The target is a peptidoglycan endopeptidase from Sphingomonas, or possibly one domain of it. The site is a largely helical surface where small alanines lie among charged side chains, bordered by loops.

Target sequence: MTTFATGPRPPPGKEEECIAAARAAIGVRFRVHGRSPDFGLDCVGLAALAARAAGFAGEIPGNYALRGGDAATLVARFDASGLVRCPSVPGAIALFETGPAQFHLAVLVPGGIVHADAMLRRVVERPGDAPWPTLGCWCVRGE

The binder is a nanobody of 113 residues, with the starting sequence: EVQLVESGGGVVQPGGSLRLSCVASRITFSLIAIAWYRQTPGNQRDWLATITRNGRTYYADSVKGRFTVSRDNAKNTVYLQMNSLRPEDTALYYCRDIFRLYWGQGTLVTVSS

Folding the sequences together gives this model.
Amino acid sequence: MTTFATGPRPPPGKEEECIAAARAAIGVRFRVHGRSPDFGLDCVGLAALAARAAGFAGEIPGNYALRGGDAATLVARFDASGLVRCPSVPGAIALFETGPAQFHLAVLVPGGIVHADAMLRRVVERPGDAPWPTLGCWCVRGE
Amino acid sequence: EVQLVESGGGVVQPGGSLRLSCVASRITFSLIAIAWYRQTPGNQRDWLATITRNGRTYYADSVKGRFTVSRDNAKNTVYLQMNSLRPEDTALYYCRDIFRLYWGQGTLVTVSS
């Protein structure tokens, strides 16, 4: 199952703001269900931090674990979130399928991704393409 | 309750320079990341620059090469050095704790001849 974003590109300031916020979180501890940079972030917490810094007022889907669901339902939740579908570009929040009924979020940056890495136990920037299939990308609404 | 206070705004001629300060209190400064924004009347705030906890910097394309953000952890202060100022840089300038989403009060910069 593969869905590509077709929405308009975000304004330059929103994209850069998302990237800068995600990169500011590098080194923050990974924590399951973590939503606070002081105590830890998971992939949903990181995506929320970046989106909120860029002005997003809604909620990032996944207030529960990104496990046991299905891709179509999760994509639909992102479509209804107030984020807008966009191309796979720096500043986007990307949803990946990491295994059967297992999903992951990252913020795309120039030259790679920023994500909360459970194995490395912290937020990191990973150079290069993500190693997982992309289900879609969403951006903070420009106006 | 984090507190951020900007200062250093004023009137400067085109081509001039100005350094803004953002002093943070009531927070562990070494654990925060600060961003600078500016706002003109009737518009939303535009992001300009971010400095991370460990001193990495990021800039909007519109100010890259002219503005420099830095931090002095001993003084709990973030600086925005603005060079080659233009009339279009006239705005109210804010610093922000981007993790806790708190804003300073703003400091006015006017670039005019």
């Amino acid at each position: 199952m593969t869905t590509f974003a077709t929405g308009p590109r975000p304004p330059p300031g929103k994209e850069e703001e998302c990237i800068a916020a995600a990169r500011a979180a590098i080194g923050v501890r990974f924590r399951v269900h973590g939503r606070s940079p002081d105590f830890g972030l998971d992939c949903v917490g990181l995506a929320a931090l970046a989106a909120r810094a860029a002005g997003f007022a809604g909620e990032i889907p996944g207030n529960y674990a990104l496990r046991g669901g299905d891709a179509a339902t999760l994509v639909a939740r992102f479509d209804a979130s107030g984020l807008v579908r966009c191309p796979s570009v720096p500043g986007a929040i990307a949803l990946f399928e990491t295994g059967p009924a297992q999903f992951h979020l990252a913020v795309l940056v120039p030259g790679g991704i920023v994500h909360a890495d459970a194995m490395l136990r912290r937020v990191v920037e990973r150079p290069g393409d993500a190693p997982w299939p992309t289900l879609g990308c969403w951006c903070v609404r420009g106006e | 309750e984090v507190q951020l206070v900007e200062s250093g705004g004023g009137v400067v001629q085109p081509g001039g320079s100005l350094r803004l300060s953002c002093v943070a209190s009531r927070i562990t400064f070494s654990l925060i990341a600060i961003a600078w924004y500016r706002q003109t009347p009737g518009n939303q705030r535009d992001w300009l620059a971010t400095i991370t906890r460990n001193g990495r910097t990021y800039y909007a394309d519109s100010v890259k090469g002219r503005f420099t953000v830095s931090r002095d952890n001993a003084k709990n202060t973030v600086y925005l050095q603005m060079n080659s100022l233009r009339p279009e840089d006239t705005a109210l300038y804010y610093c922000r704790d981007i993790f806790r989403l708190y804003w300073g009060q703003g400091t006015l910069v006017t670039v005019s001849s």

Numbering runs sequentially along each chain, not by an antibody scheme. All structures and binding changes here are a computational model's predictions, not observations.

At the outset, the binder's framework residues Tyr37 and Trp47 lie against target Glu17, and Trp47 also covers target Glu16 and Ala20. The binder's CDR2 and CDR3 loops supply most other contacts. Each candidate is built on the baseline, the best design so far, and compared with it.

## Candidate 1: Arg53Lys

Arg53Lys, in CDR2, leaves predicted affinity about the same. The arginine donates a hydrogen bond to the backbone of target Ile26, whereas lysine keeps the positive charge but finds no lasting partner. That bond appears to contribute little, and the baseline stands.

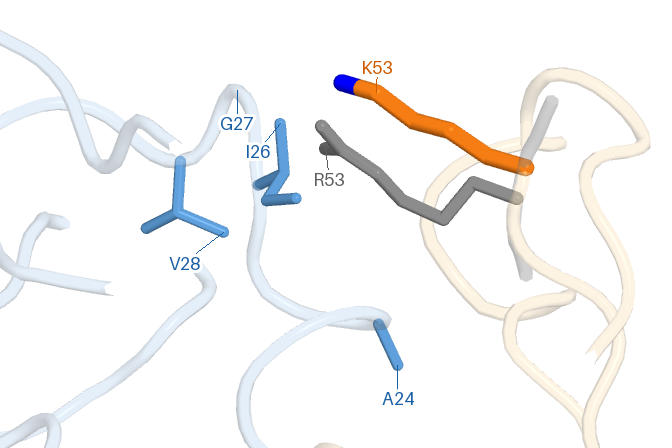
Arg53Lys beside target Ala24, Ile26, Gly27 and Val28, with the old side chain gray, the new one orange and target residues blue. Only one of the repeated predictions is pictured each time, with dashes for its possible hydrogen bonds; some don't hold up in repeat predictions, and the text doesn't count them.

## Candidate 2: Tyr58Glu/Arg100Trp

With Tyr58Glu/Arg100Trp, predicted affinity is much lower. In the baseline, Tyr58 of CDR2 rests on target Ala20 and Arg23, and Arg100 of CDR3 forms a salt bridge with target Asp38. The candidate cannot be placed reliably on the target. Losing either the ring or the charge pair could be responsible.

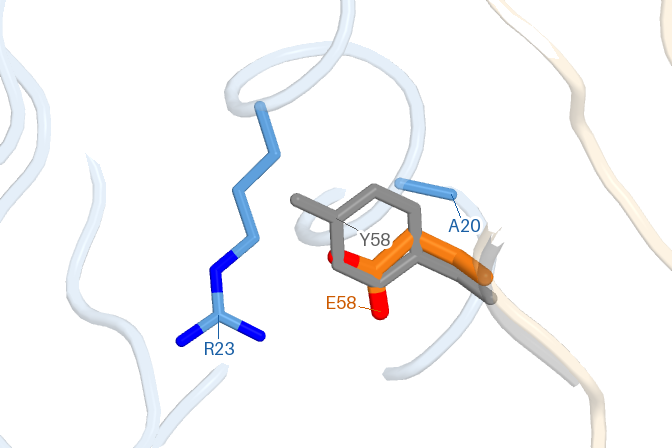
Tyr58Glu with target Ala20 and Arg23.

## Candidate 3: Arg100Leu/Leu101Ile

The CDR3 pair Arg100Leu/Leu101Ile gives much lower predicted affinity, and no dependable binding position. Leucine cannot reproduce arginine's salt bridge to target Asp38, which is a plausible cause. Leu101 only grazes target Arg52 and Ala53, but its replacement may also matter.

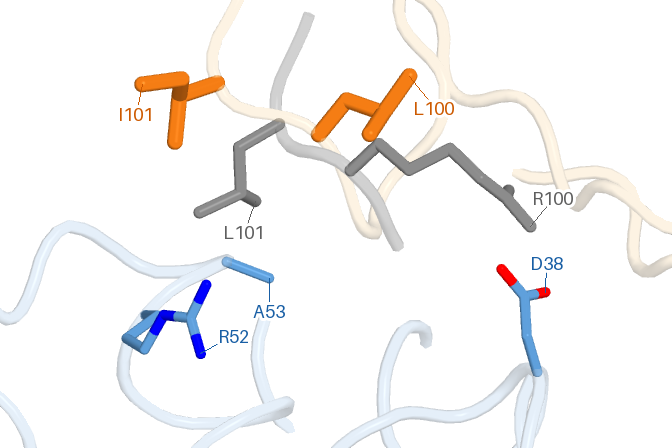
Arg100Leu/Leu101Ile, overlaid on the baseline's pose, with target Asp38, Arg52 and Ala53.

## Candidate 4: Arg96Tyr

Predicted affinity is far lower with Arg96Tyr alone. This CDR3 arginine pairs with target Glu17 and hydrogen-bonds to the backbone of target Ala53. The candidate has no well-defined pose, which suggests that a rigid, neutral ring cannot replace a long, flexible, positively charged donor here.

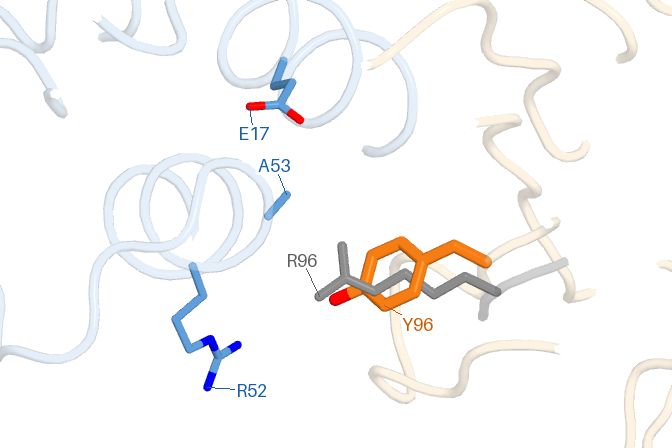
Arg96Tyr with target Glu17, Arg52 and Ala53.

## Candidate 5: Asn54Ala/Ile98Phe

Asn54Ala/Ile98Phe makes predicted affinity much higher. In CDR3, Ile98 touches only target Ala21, while phenylalanine spreads over target Glu17, Ala20, Ala21 and Ala53. The pose shifts, and binder Phe99 trades target Ala25 for Ala21. Position 54 in CDR2 has no stable contact either way.

Alanines leave room for a broad ring to lie close to a helix, so Phe98 is the likelier contributor, though it is not tested alone. Both edits enter the baseline.

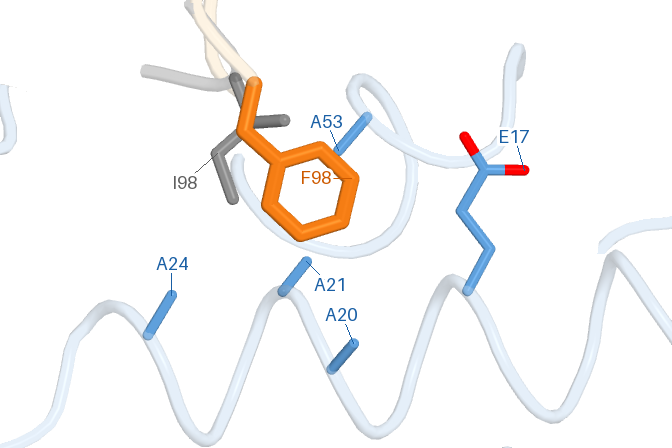
Ile98Phe with target Glu17, Ala20, Ala21, Ala24 and Ala53.

## Candidate 6: Ile32Leu/Ala33Val/Thr52Ser

For Ile32Leu/Ala33Val/Thr52Ser, predicted affinity is higher. The edited positions keep their roles: in CDR1, position 32 makes no lasting contact and position 33 brushes target Ala24, while position 52 in CDR2 still rests on that alanine. The new feature is a salt bridge from binder Arg53 to target Asp38. The edits may help CDR2 settle, but their effects cannot be separated. All three are carried forward.

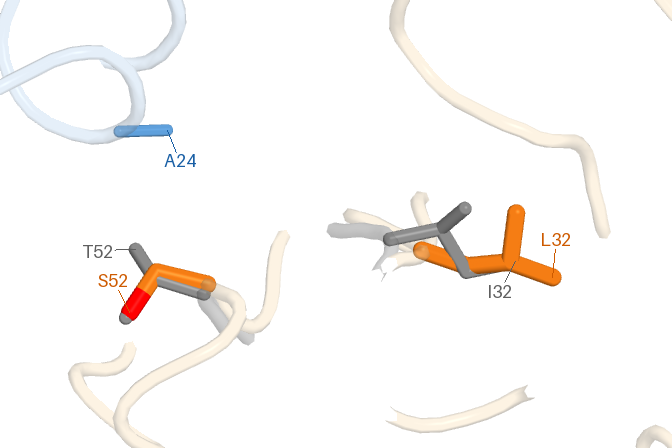
Thr52Ser and Ile32Leu with target Ala24.

## Candidate 7: Ser52Gln/Tyr58Arg

Ser52Gln/Tyr58Arg leads to far lower predicted affinity. Binder Ser52 sits against target Ala24, and Tyr58 now covers target Ala20, Arg23 and Ala24. The candidate's placement is uncertain. Glutamine may be too long for this close approach, and arginine would bring a like charge toward target Arg23.

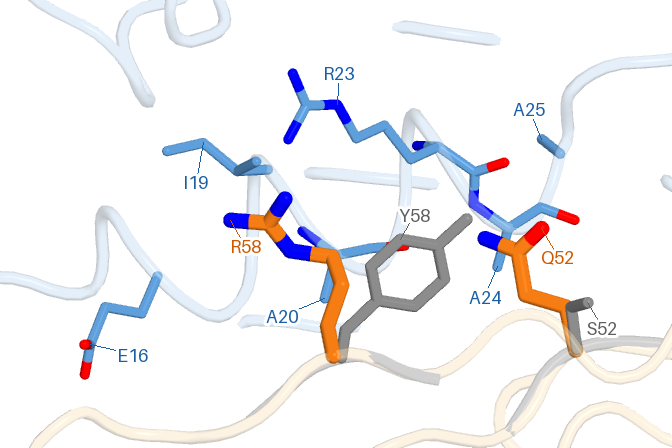
Ser52Gln/Tyr58Arg, overlaid on the baseline's pose, with target residues including Ala20, Arg23 and Ala24.

## Candidate 8: Arg56Ile/Tyr59Phe/Arg96Ser

Predicted affinity is much lower for Arg56Ile/Tyr59Phe/Arg96Ser, and no reliable pose emerges. The CDR2 residues have only glancing contacts, Arg56 with target Arg23, Ala24 and Ile26, and Tyr59 with target Glu16. Serine is probably too short to keep Arg96's hydrogen bond to the backbone of target Ala53. That reading fits candidate 4, although the other edits may contribute.

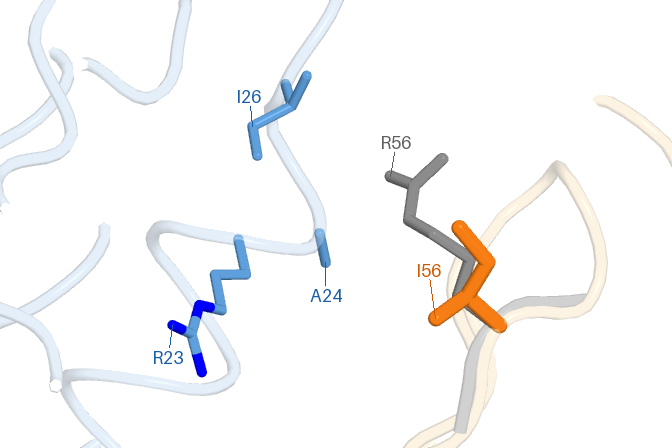
Arg56Ile with target Arg23, Ala24 and Ile26.

## Candidate 9: Ser52Val/Arg53Leu/Phe99Trp

Ser52Val/Arg53Leu/Phe99Trp brings much lower predicted affinity. Valine still meets target Ala24, and tryptophan covers the same target Ala21, Ala24, Pro37 and Leu49 as Phe99. Binder Phe98 even picks up target Glu17. The clear loss is at binder position 53, where leucine gives up the salt bridge to target Asp38 and a hydrogen bond to the backbone of target Pro37. The bulkier residues at 52 and 99 could also fit less comfortably.

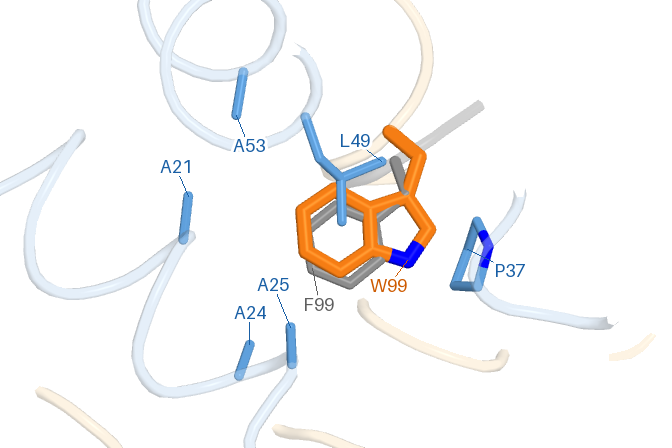
Phe99Trp with target Ala21, Ala24, Ala25, Pro37, Leu49 and Ala53.

## Candidate 10: Arg56Asn

With Arg56Asn, predicted affinity is higher. The arginine skims target Arg23, Ala24 and Ile26, whereas asparagine makes no persistent contact, and binder Phe99 regains target Ala25. Removing a positive charge near target Arg23 may relieve repulsion and let the interface settle. This candidate becomes the baseline.

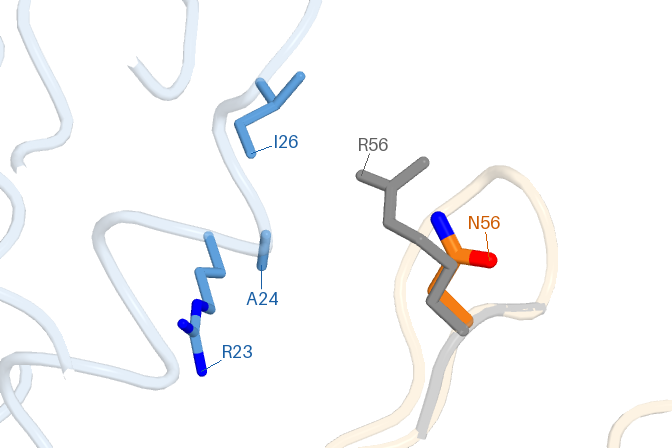
Arg56Asn with target Arg23, Ala24 and Ile26.

## Candidate 11: Thr50Ile

The CDR2 edit Thr50Ile results in far lower predicted affinity. Threonine touches target Ala20 and Ala24 only lightly, yet with isoleucine the binder has no clear placement. A light contact need not mean spare room: the larger side chain may crowd the interface, or the hydroxyl may support the binder's local structure.

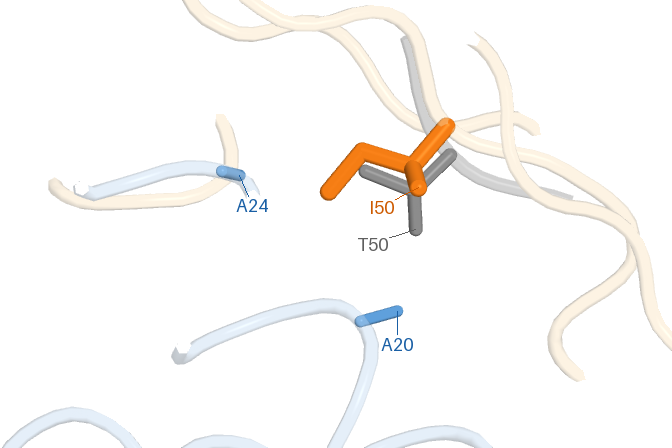
Thr50Ile with target Ala20 and Ala24.

## Candidate 12: Thr50Val/Tyr58Asp

Predicted affinity is much lower with Thr50Val/Tyr58Asp. Valine grazes only target Ala20. Aspartate keeps target Ala20 but loses tyrosine's contacts with target Arg23 and Ala24, and binder Phe99 leaves target Ala25. An acid near target Arg23 apparently does not make up for the ring, though losing the hydroxyl of binder Thr50 may also count.

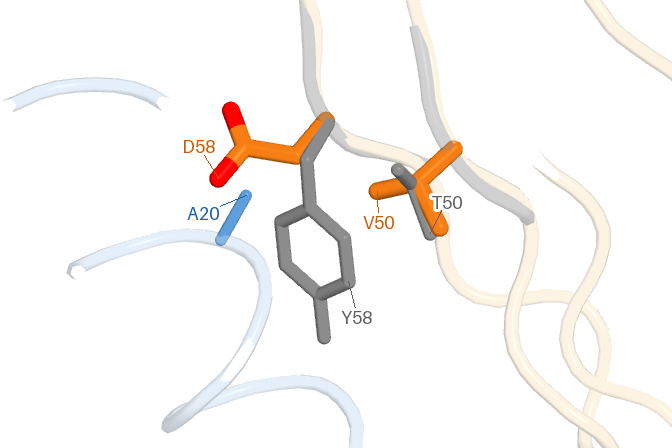
Thr50Val/Tyr58Asp with target Ala20, the baseline binder overlaid on the candidate's pose.

## Candidate 13: Tyr58Val/Phe98Tyr

Tyr58Val/Phe98Tyr has much lower predicted affinity and no trustworthy pose. Valine is probably too small to span target Ala20, Arg23 and Ala24 as Tyr58 does. Tyrosine at 98 adds a hydroxyl to a ring lying on target Ala20, Ala21 and Ala53, where it may lack a partner. Either edit could account for the result.

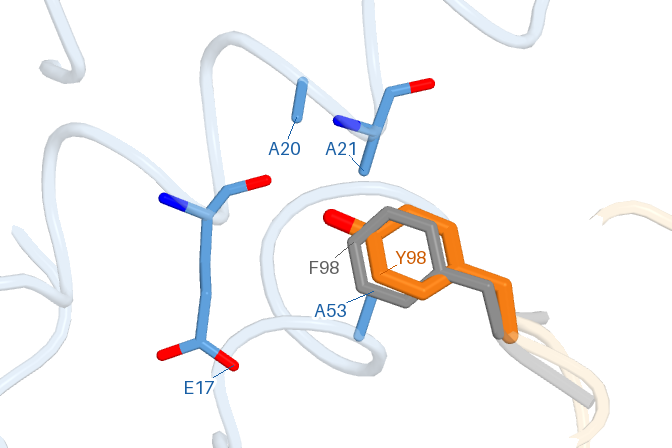
Phe98Tyr, overlaid on the baseline's pose, with target Glu17, Ala20, Ala21 and Ala53.

## Candidate 14: Thr28Ile/Gly55Ser/Phe98Leu

For Thr28Ile/Gly55Ser/Phe98Leu, predicted affinity is far lower. Binder positions 28 in CDR1 and 55 in CDR2 have no regular target contact before or after. Leu98 keeps target Ala21 and Ala53 but misses Ala20, and binder Phe99 slips from target Ala21 and Ala24 toward Val28. The ring at 98 may therefore help seat its neighbor, although replacing glycine could also alter CDR2.

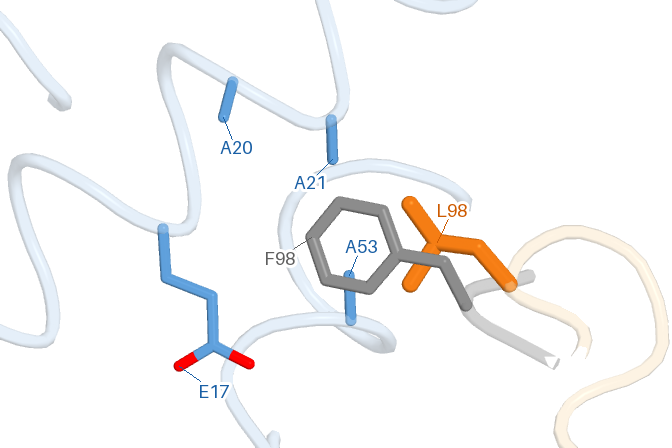
Phe98Leu with target Glu17, Ala20, Ala21 and Ala53.

## Candidate 15: Arg100Gln

Arg100Gln by itself makes predicted affinity much lower. The salt bridge to target Asp38 disappears, glutamine finds no stable substitute, and binder Phe99 loses target Ala25. Together with candidates 2 and 3, this suggests that the position needs arginine's charge and reach, and that polarity alone is insufficient.

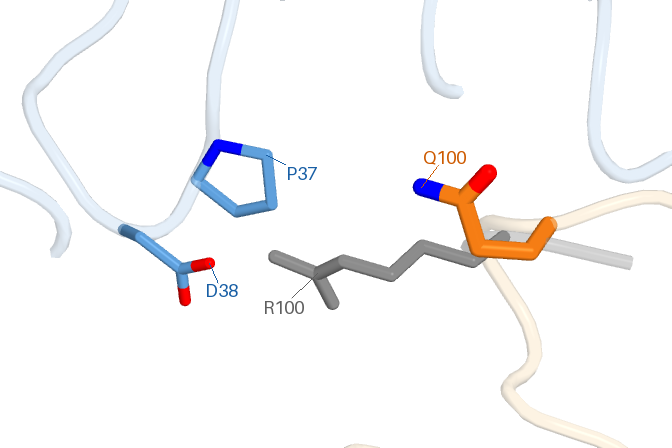
Arg100Gln with target Pro37 and Asp38.

## Candidate 16: Arg53Asp

Predicted affinity is lower with Arg53Asp. Aspartate loses both the bond to the backbone of target Pro37 and the salt bridge to target Asp38, which it may repel. A new hydrogen bond from framework Gln44 to the backbone of target Glu143 does not appear to compensate. Lysine, tolerated here in candidate 1, kept the charge and was tried before this bridge formed.

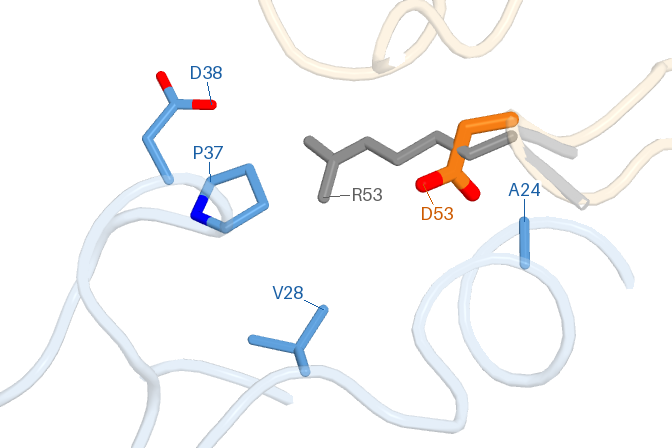
Arg53Asp with target Ala24, Val28, Pro37 and Asp38.

## Candidate 17: Val33Ile/Leu101Ile

Val33Ile/Leu101Ile yields much lower predicted affinity. Position 33 still only brushes target Ala24, but isoleucine at 101 loses the contact that Leu101 now makes with target Arg52. Binder Phe99 also comes away from target Ala24 and Ala25. Extra bulk at 33, or branching nearer the backbone at 101, may displace CDR3.

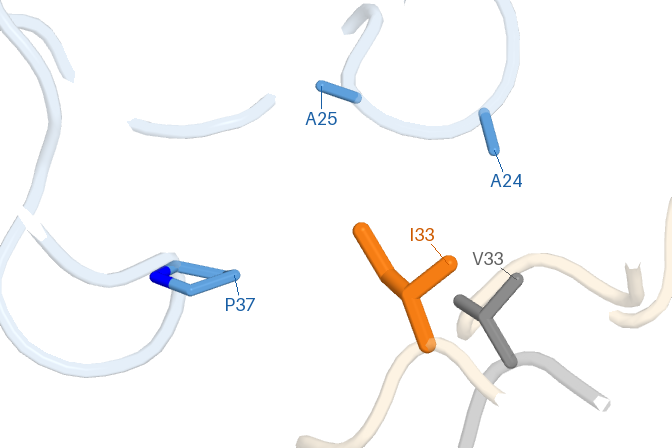
Val33Ile with target Ala24, Ala25 and Pro37.

## What the target wants

The best design is candidate 10, which carries Ile32Leu/Ala33Val/Thr52Ser/Asn54Ala/Arg56Asn/Ile98Phe. Its predicted affinity is much higher than the starting design's, and its interface is modelled with confidence.

Final sequence: EVQLVESGGGVVQPGGSLRLSCVASRITFSLLVIAWYRQTPGNQRDWLATISRAGNTYYADSVKGRFTVSRDNAKNTVYLQMNSLRPEDTALYYCRDFFRLYWGQGTLVTVSS

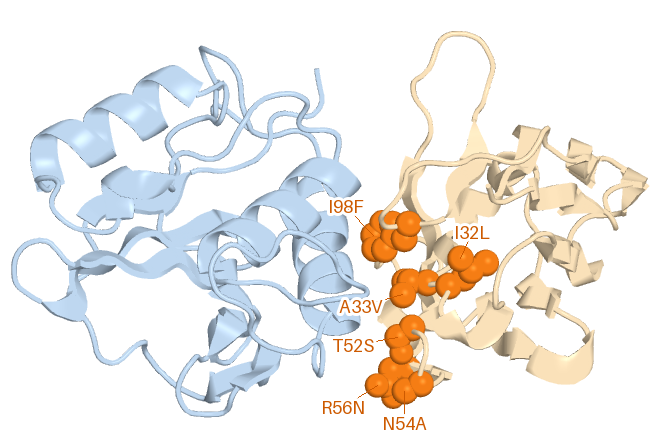
The final complex, with the target pale blue, the binder pale orange and side chains that differ from the start as orange spheres.

The predictions favor aromatic rings over the target's alanine-rich surface. Binder Phe98 covers target Ala20, Ala21 and Ala53, Phe99 reaches from target Ala21, Ala24 and Ala25 to Pro37 and Leu49, and Tyr58 spans target Ala20, Arg23 and Ala24. Replacements of these rings all come with other edits, so their individual importance is inferred. Framework Tyr37 and Trp47 remain against target Glu17, but are never varied.

Around this core, the predictions favor binder arginines at 100 and 53, facing target Asp38, and at 96, reaching the backbone of target Ala53. Near target Arg23, neutral asparagine is preferred to arginine at binder position 56, and Leu101 is best kept against target Arg52.

The changes to avoid, on these predictions, are removing the charge at binder position 96 or 100, reversing it at 53, and giving up the rings at 58 and 98. Added bulk beyond binder Val33, Thr50 and Ser52 also looks unfavorable, since these small residues lie close to the target's helix.